Side-chain substitutions in a minibinder against an NGN domain-containing protein

An arginine, able to form both salt bridges and hydrogen bonds, sits in a loop just beyond a strand of the target, an NGN domain-containing protein from Cytophagales. All structures and binding outcomes described here were computed, and none came from an assay.

Target sequence: MNTFFKQNPNWYAVYTRSRAEKKLHTLLVQKKVECFLPLKKTLSQRTDRKKTIELPLIPSYLFVRITEKEHFDVLNTPGAVCYVRFDGQPAAIPDEQIDYLRQIIINEPRDLTVQYDNFSRGDMVEVRSGPLKGIKAEVIQIRGKERLLLRFESLGYCVHVELPAEELMAYRELAAS

Starting minibinder, 63 residues: SVQEMFLRFAKEALKKYPNDEKAALAYVSKKLKELFARGIIDELDLIKYNSMAEYYYILYGKQ

The two are predicted to dock like this:
Amino acid sequence: MNTFFKQNPNWYAVYTRSRAEKKLHTLLVQKKVECFLPLKKTLSQRTDRKKTIELPLIPSYLFVRITEKEHFDVLNTPGAVCYVRFDGQPAAIPDEQIDYLRQIIINEPRDLTVQYDNFSRGDMVEVRSGPLKGIKAEVIQIRGKERLLLRFESLGYCVHVELPAEELMAYRELAAS
Amino acid sequence: SVQEMFLRFAKEALKKYPNDEKAALAYVSKKLKELFARGIIDELDLIKYNSMAEYYYILYGKQ
Repeated sequence: MNTFFKQNPNWYAVYTRSRAEKKLHTLLVQKKVECFLPLKKTLSQRTDRKKTIELPLIPSYLFVRITEKEHFDVLNTPGAVCYVRFDGQPAAIPDEQIDYLRQIIINEPRDLTVQYDNFSRGDMVEVRSGPLKGIKAEVIQIRGKERLLLRFESLGYCVHVELPAEELMAYRELAAS
Repeated sequence: SVQEMFLRFAKEALKKYPNDEKAALAYVSKKLKELFARGIIDELDLIKYNSMAEYYYILYGKQ
């Protein structure tokens, strides 16, 4: 059998129809497909009041952890369009990258930003303290402030967050020893 | 539904071209383009079902 998917589960990104991310997530959960839809709490102003809503962090994408057995059924679900490809094949995403994204979202860090990746490579670091402790990722500077950067190369997007000075200080002290 | 029409096209393609994946995919693509030209499906549906045709033939086609 000639397939693009492995027998062991791997994470992949699914491109979705606009505004279909949550419905697709619900349908995939009902099919018992392991999936992850990263959401960001966003302040929404309607007429005369503000409220907090959850919107897809990366619009039109969600992640599935699947084998070759599940791949067709995922696409056969309303709202799914295609798997994100790299070099013509569905691009596997390392498990730890998804775990880091979960950790970042759960801790609701300040100034969480998703944008098209146009950054030069930063230093690889391991966060040594604080709520993001244990994350191994790049650090970049924006206007003199240090930011932790996750690159999702197959999507062409990155996620970056403010890295508090105390977490950076603890990291530098450990590295100097 | 569009999904039902797609499955019919994919099954027809396997019956017509059981040993020729390229011909089977072309058959399905032509049928989908006809639906697109008639306004029955949109561009995202075209992308979706052409992608599903590749996986359908891999999953259910001949080795």

In each round a script made substitutions in the working design, meaning the best binder up to that point. Substituted residues always belong to the binder.

1. L44->E/M52->D put acids at two hydrophobic positions in helix 3. The starting design had no reliable pose, so the old residues had no assignable contacts. The variant was predicted to bind more weakly. It had no reliable pose either, leaving no structural explanation.

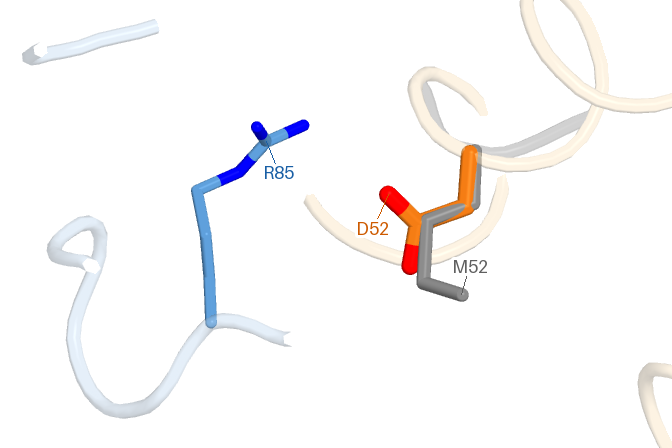
M52->D is shown with target R85, with the old side chain gray, the new one orange and target residues blue. Dashes in these pictures mark polar contacts in a single prediction; a bond that most other predictions lack is treated as absent in the text.

2. Y55->R exchanged a helix 3 aromatic, its partners still unknown, for a long cation. Predicted binding was weaker than for the start. The binder's placement remained too uncertain to say why.

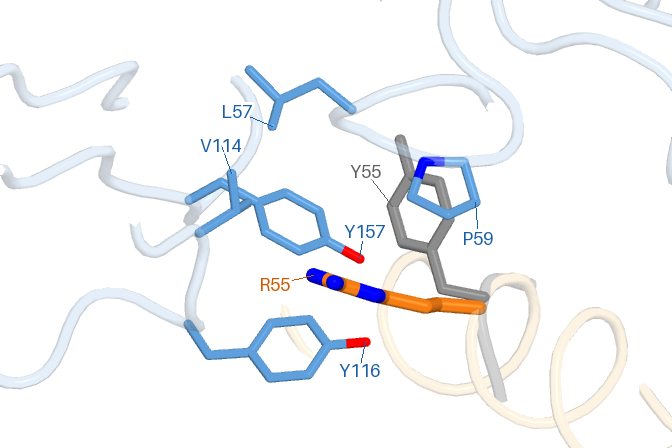
Y55->R is shown with target L57, P59, V114, Y116 and Y157.

3. L44->F/S51->L added hydrophobic bulk at two helix 3 positions with no established contacts. This variant, too, was expected to bind more weakly. The larger side chains produced no dependable binding mode to interpret.

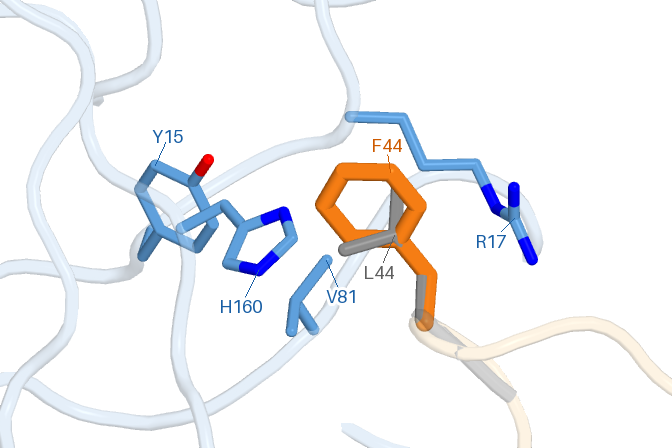
L44->F is shown with target Y15, R17, V81 and H160.

4. I58->K replaced a branched hydrophobic residue late in helix 3, again with no known partner. The variant was predicted to bind much more tightly and became the working design. A credible pose emerged, with K58 resting against target F4. Lysine can lay its carbon chain on a ring while keeping its charge in water, which may have suited this spot.

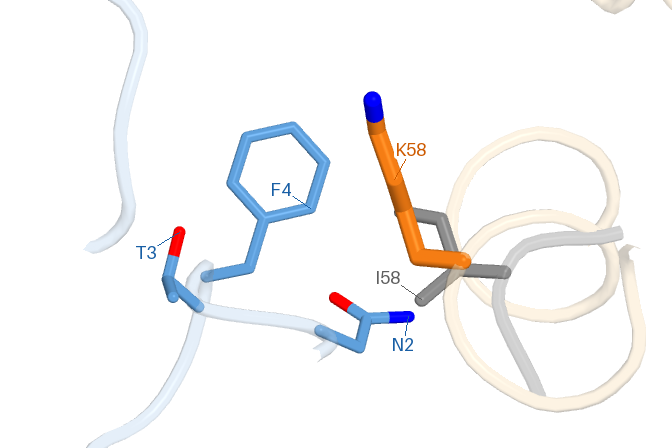
I58->K is shown with target N2, T3 and F4.

5. V2->P/L59->M changed a helix 1 valine with no persistent target contact and a helix 3 leucine that only grazed target H71 and F72. Modelled binding tightened, and both substitutions were kept. P2 made no lasting contact, while M59 settled against those two residues of the target helix. Methionine's longer, flexible chain was a plausible cause, although its effect was not separated from the proline's.

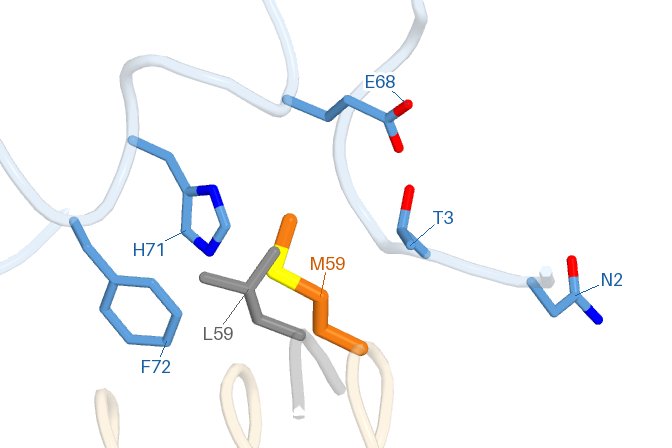
L59->M is shown with target H71 and F72.

6. Y55->F/M59->L altered two helix 3 residues. Y55 had touched target F4, F5, H71, F72, L75, Y83, R85 and P90 and hydrogen-bonded to R85, while M59 had lain against target H71 and F72. The pair was predicted to weaken binding and was dropped. F55 kept much of the packing but lost target F72, R85 and P90, and L59 merely brushed target F72. Losses at either position could have been responsible.

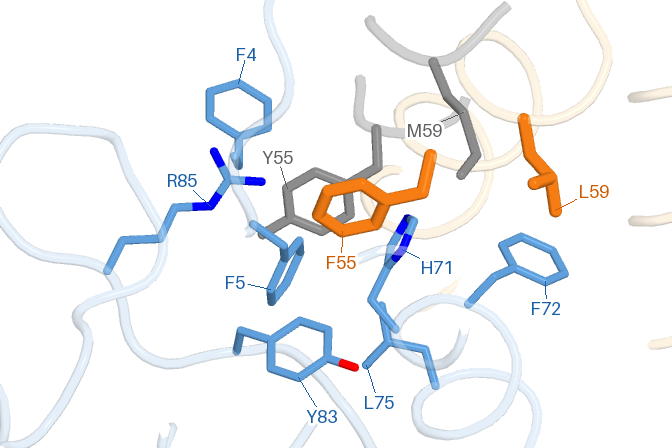
Y55->F/M59->L is shown with target F4, F5, H71, F72, L75, Y83 and R85.

7. E54->K reversed the charge of a helix 3 residue that had leaned on target F4 and formed a salt bridge with target R85. Computed binding was weaker. K54 found no stable partner, and binder Y55 lost its contact with target P90. The likely cost was trading attraction to the arginine for a like charge beside it.

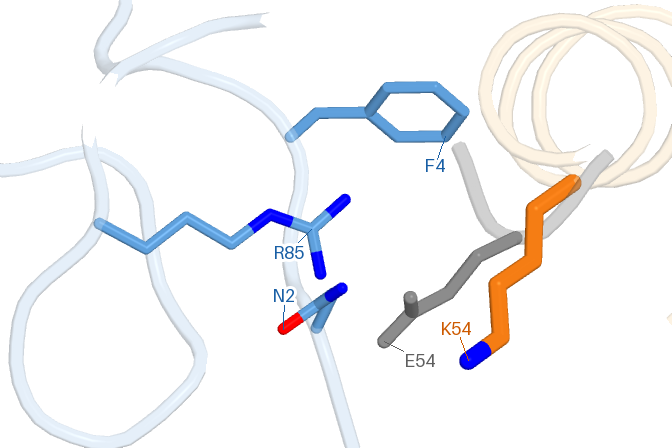
E54->K is shown with target N2, F4 and R85.

8. D42->V/D45->Q neutralized two aspartates, one in a loop and one in helix 3, both salt-bridged to target R17. The variant was predicted to bind far more weakly. It could no longer be placed reliably, suggesting that the acids helped anchor this end of the helix, though their separate shares were unknown.

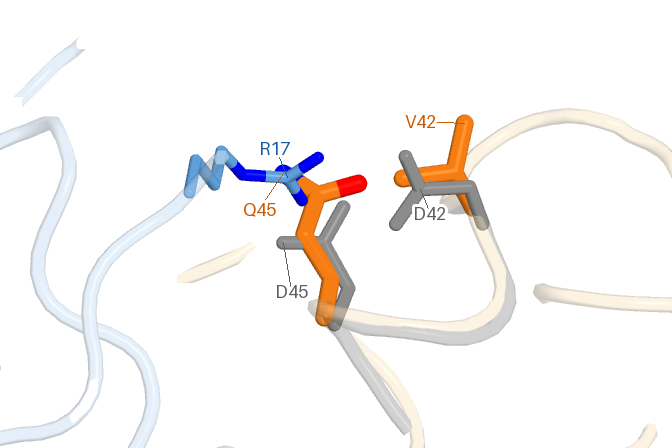
D42->V/D45->Q is shown with target R17.

9. K58->L put a hydrophobic side chain where lysine had rested on target F4. Much weaker binding was predicted. L58 still lay against F4, so the contacts did not explain the drop. With both isoleucine and leucine well behind lysine, this position seemed to favor a long, flexible chain with a charged tip.

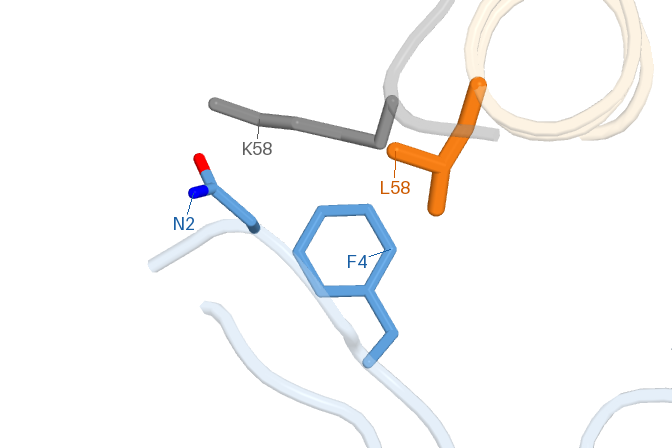
K58->L is shown with target N2 and F4.

10. Q3->M/Y55->E replaced a helix 1 glutamine that had touched and hydrogen-bonded to target N76, along with the tyrosine lodged among the target's aromatic residues. Predicted binding weakened sharply. M3 still touched target N76 but lacked the hydrogen bond. E55 hydrogen-bonded to target H71 and contacted only H71 and F72, probably a poor exchange for the ring's broad packing.

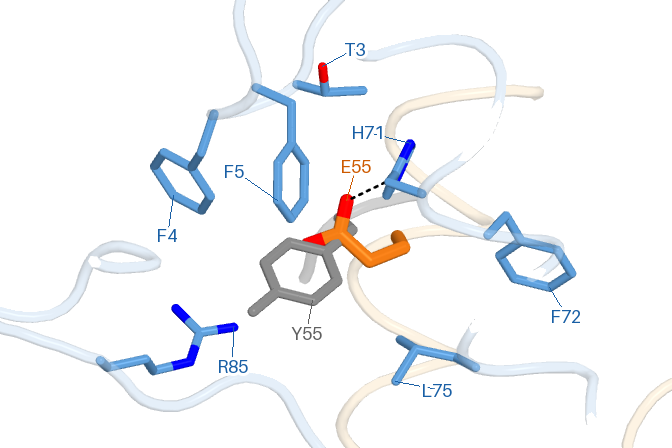
Y55->E is shown with target F4, F5, H71, F72, L75 and R85.

11. Y55->D changed only that tyrosine, with its wide hydrophobic contact and its hydrogen bond to target R85. The design was expected to bind much more weakly. No trustworthy pose remained. A short acid presumably could not fill the ring's space, and burying its charge among nonpolar groups would have been costly.

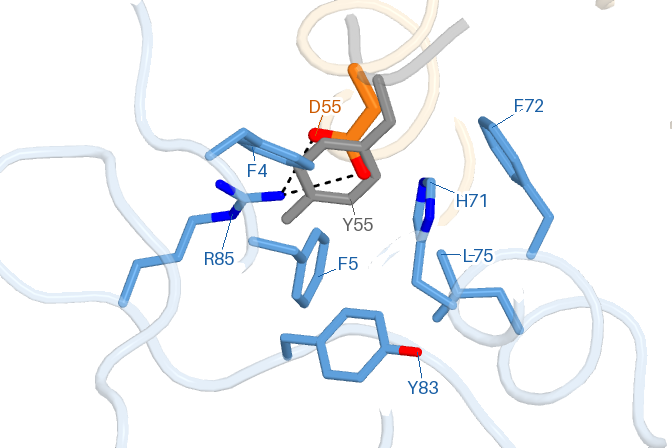
Y55->D is shown with target F4, F5, H71, F72, L75, Y83 and R85.

12. L44->R/E54->L replaced a leucine lying against target R17 and V81 and the glutamate that had touched target F4 and paired with R85. The prediction was for far weaker binding. The pose became uncertain. Placing a cation beside target R17 and removing an acid from target R85 could each have hurt.

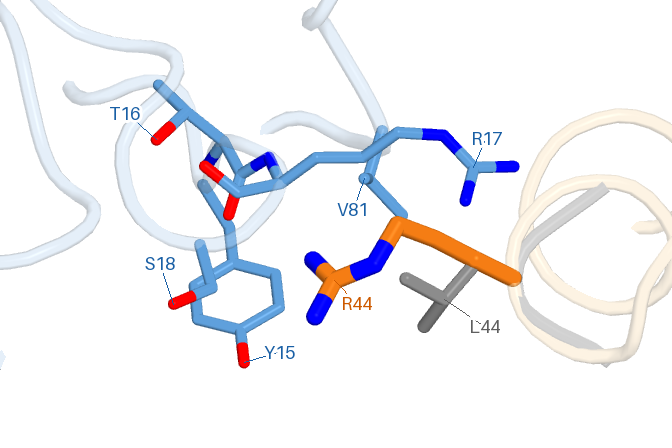
L44->R is shown with target Y15, T16, R17, S18 and V81.

13. S51->E/Y55->F changed a helix 3 serine that had only skimmed target L75, V81, C82 and R85, and the tyrosine hydrogen-bonded to target R85. This combination was predicted to bind more tightly and became the working design. E51 pressed against target L75 and C82, hydrogen-bonded to the backbone of target Y83 and formed a salt bridge with R85. F55 retained target F4, F5, H71, L75 and Y83. The glutamate may have taken over the tyrosine's polar role, compensation that phenylalanine had lacked in round 6, but neither substitution was tested alone.

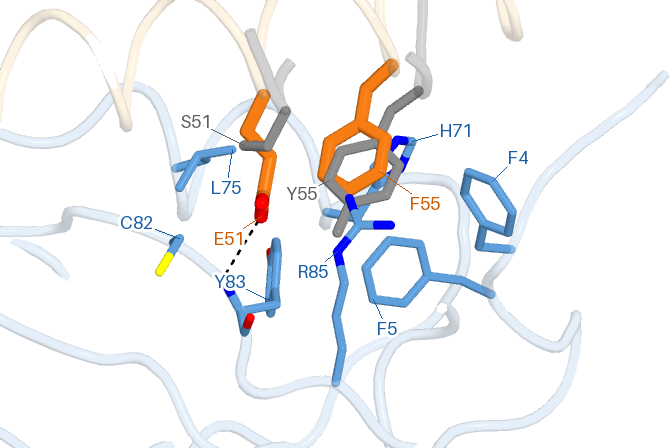
S51->E/Y55->F is shown with target F4, F5, H71, L75, C82, Y83 and R85.

14. P2->A/M59->L replaced the proline, which had no regular target partner, and the methionine on target H71 and F72. Binding was computed to be weaker. A2 also lacked a partner and L59 kept both contacts, so no lost interaction accounted for the result. A better fit for methionine would agree with rounds 5 and 6, although each comparison included a second substitution.

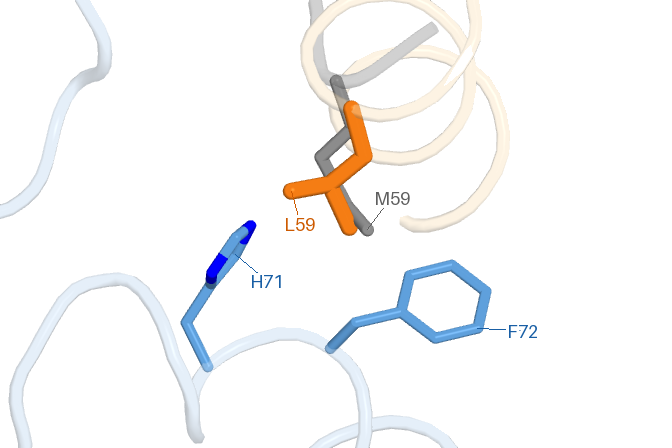
M59->L is shown with target H71 and F72.

15. Q3->V/K48->M removed a glutamine now only just reaching target N76 and a helix 3 lysine that had lain on target V81 and hydrogen-bonded to the backbone of target L75, T77 and A80. The variant was predicted to bind much more weakly. Its position on the target was unresolved. Methionine resembles lysine in shape but cannot donate hydrogen bonds to backbone carbonyls, making position 48 the likelier source of the loss.

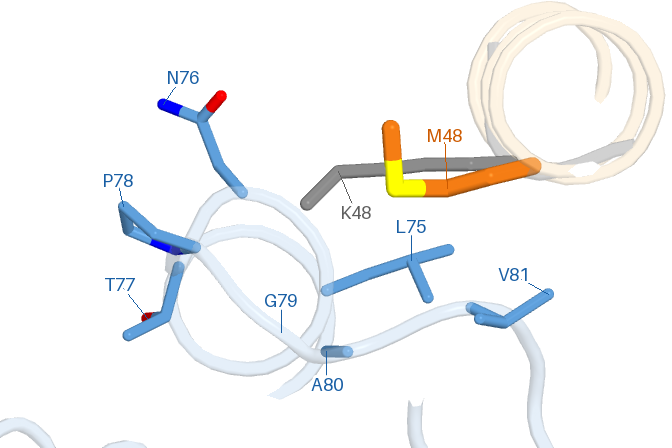
K48->M is shown with the target segment from L75 to V81.

16. F36->L/M59->E changed a helix 2 residue without sustained target contact and the methionine covering target H71 and F72. Weaker binding was predicted. E59 touched target N2 and hydrogen-bonded to H71 but left F72. Binder K48 also lost its backbone bonds to target T77 and A80, and binder M52 lost target N76, while F55 gained target P90. These scattered changes suggested that helix 3 had shifted into a less favorable position.

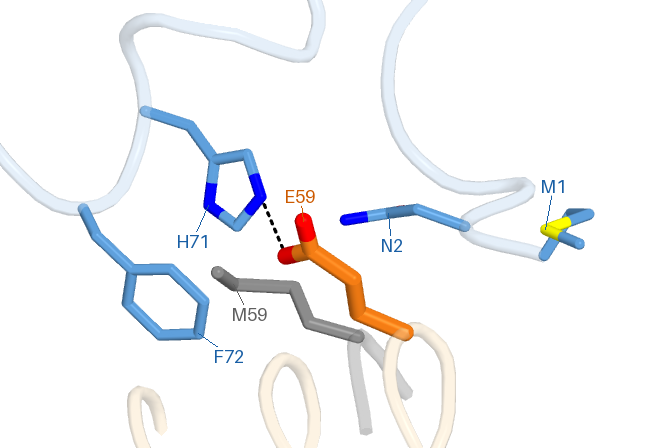
M59->E is shown with target M1, N2, H71 and F72.

17. D45->E/Y56->F lengthened the acid paired with target R17 and removed the hydroxyl from a helix 3 tyrosine resting on target F72. Although both substitutions were conservative, modelled binding was far weaker. No reliable pose survived to show why. The salt bridge may have needed aspartate's shorter reach, or the hydroxyl may have had a role that the contacts did not reveal.

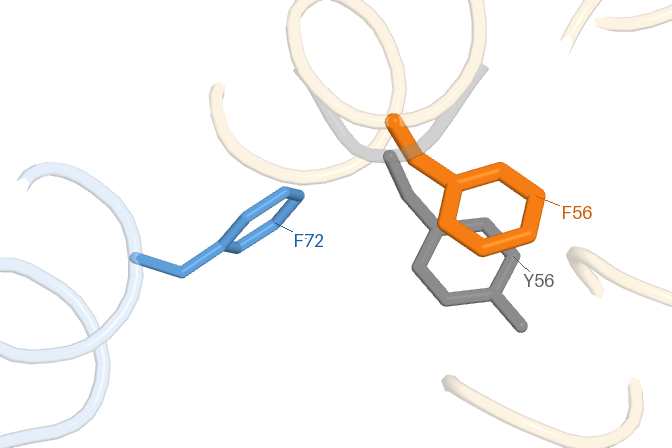
Y56->F is shown with target F72.

18. E51->R/E54->Q replaced both glutamates salt-bridged to target R85, of which E51 had also engaged target L75, C82 and the Y83 backbone. The design was predicted to bind much more weakly. It lost its defined pose, plausibly because the target arginine would now have faced a cation and a neutral amide.

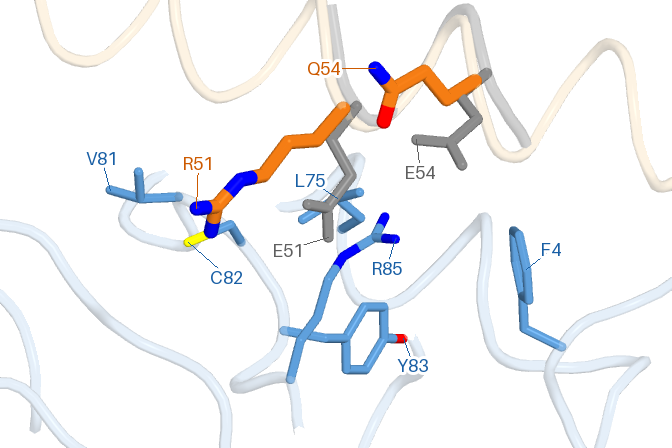
E51->R/E54->Q is shown with target F4, L75, V81, C82, Y83 and R85.

The best design overall came from round 13. It carried V2->P/S51->E/Y55->F/I58->K/L59->M and was predicted to bind far more tightly than the start.

Final sequence: SPQEMFLRFAKEALKKYPNDEKAALAYVSKKLKELFARGIIDELDLIKYNEMAEFYYKMYGKQ

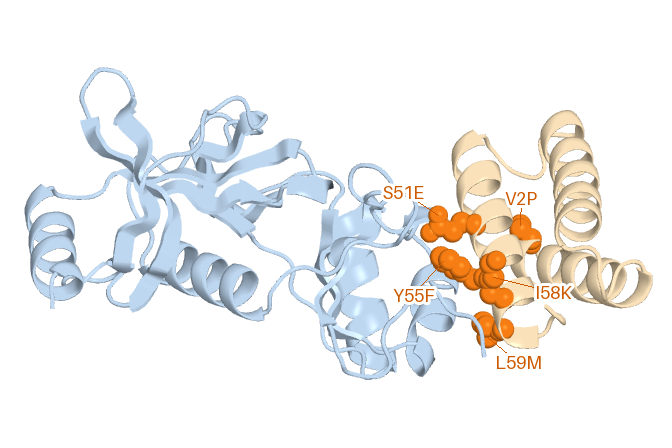
The whole final complex is shown with the target pale blue, the binder pale orange and side chains that differ from the start as orange spheres.

The predictions favored an interface carried by binder helix 3 and the loop before it, with acids facing the target's arginines. Binder D42 and D45 paired with target R17, against which binder L44 also rested, and binder E51 and E54 paired with target R85. Between these groups, binder K48 donated hydrogen bonds to the target backbone, and binder I47 covered target V81 and C82.

For the target's hydrophobic patch, the predictions favored an aromatic ring at binder position 55, with phenylalanine serving when E51 was present. Binder M52, Y56 and M59 lay along the target helix around F72. At position 58, beside target F4, lysine was strongly preferred to isoleucine or leucine.

The predictions argued against an acid at binder position 55, a branched hydrophobic residue at 58, and neutralizing or reversing the charges facing target R17 and R85. On the weaker evidence of paired substitutions, they also discouraged replacing binder K48 or M59, or assuming that conservative changes at D45 and Y56 were harmless.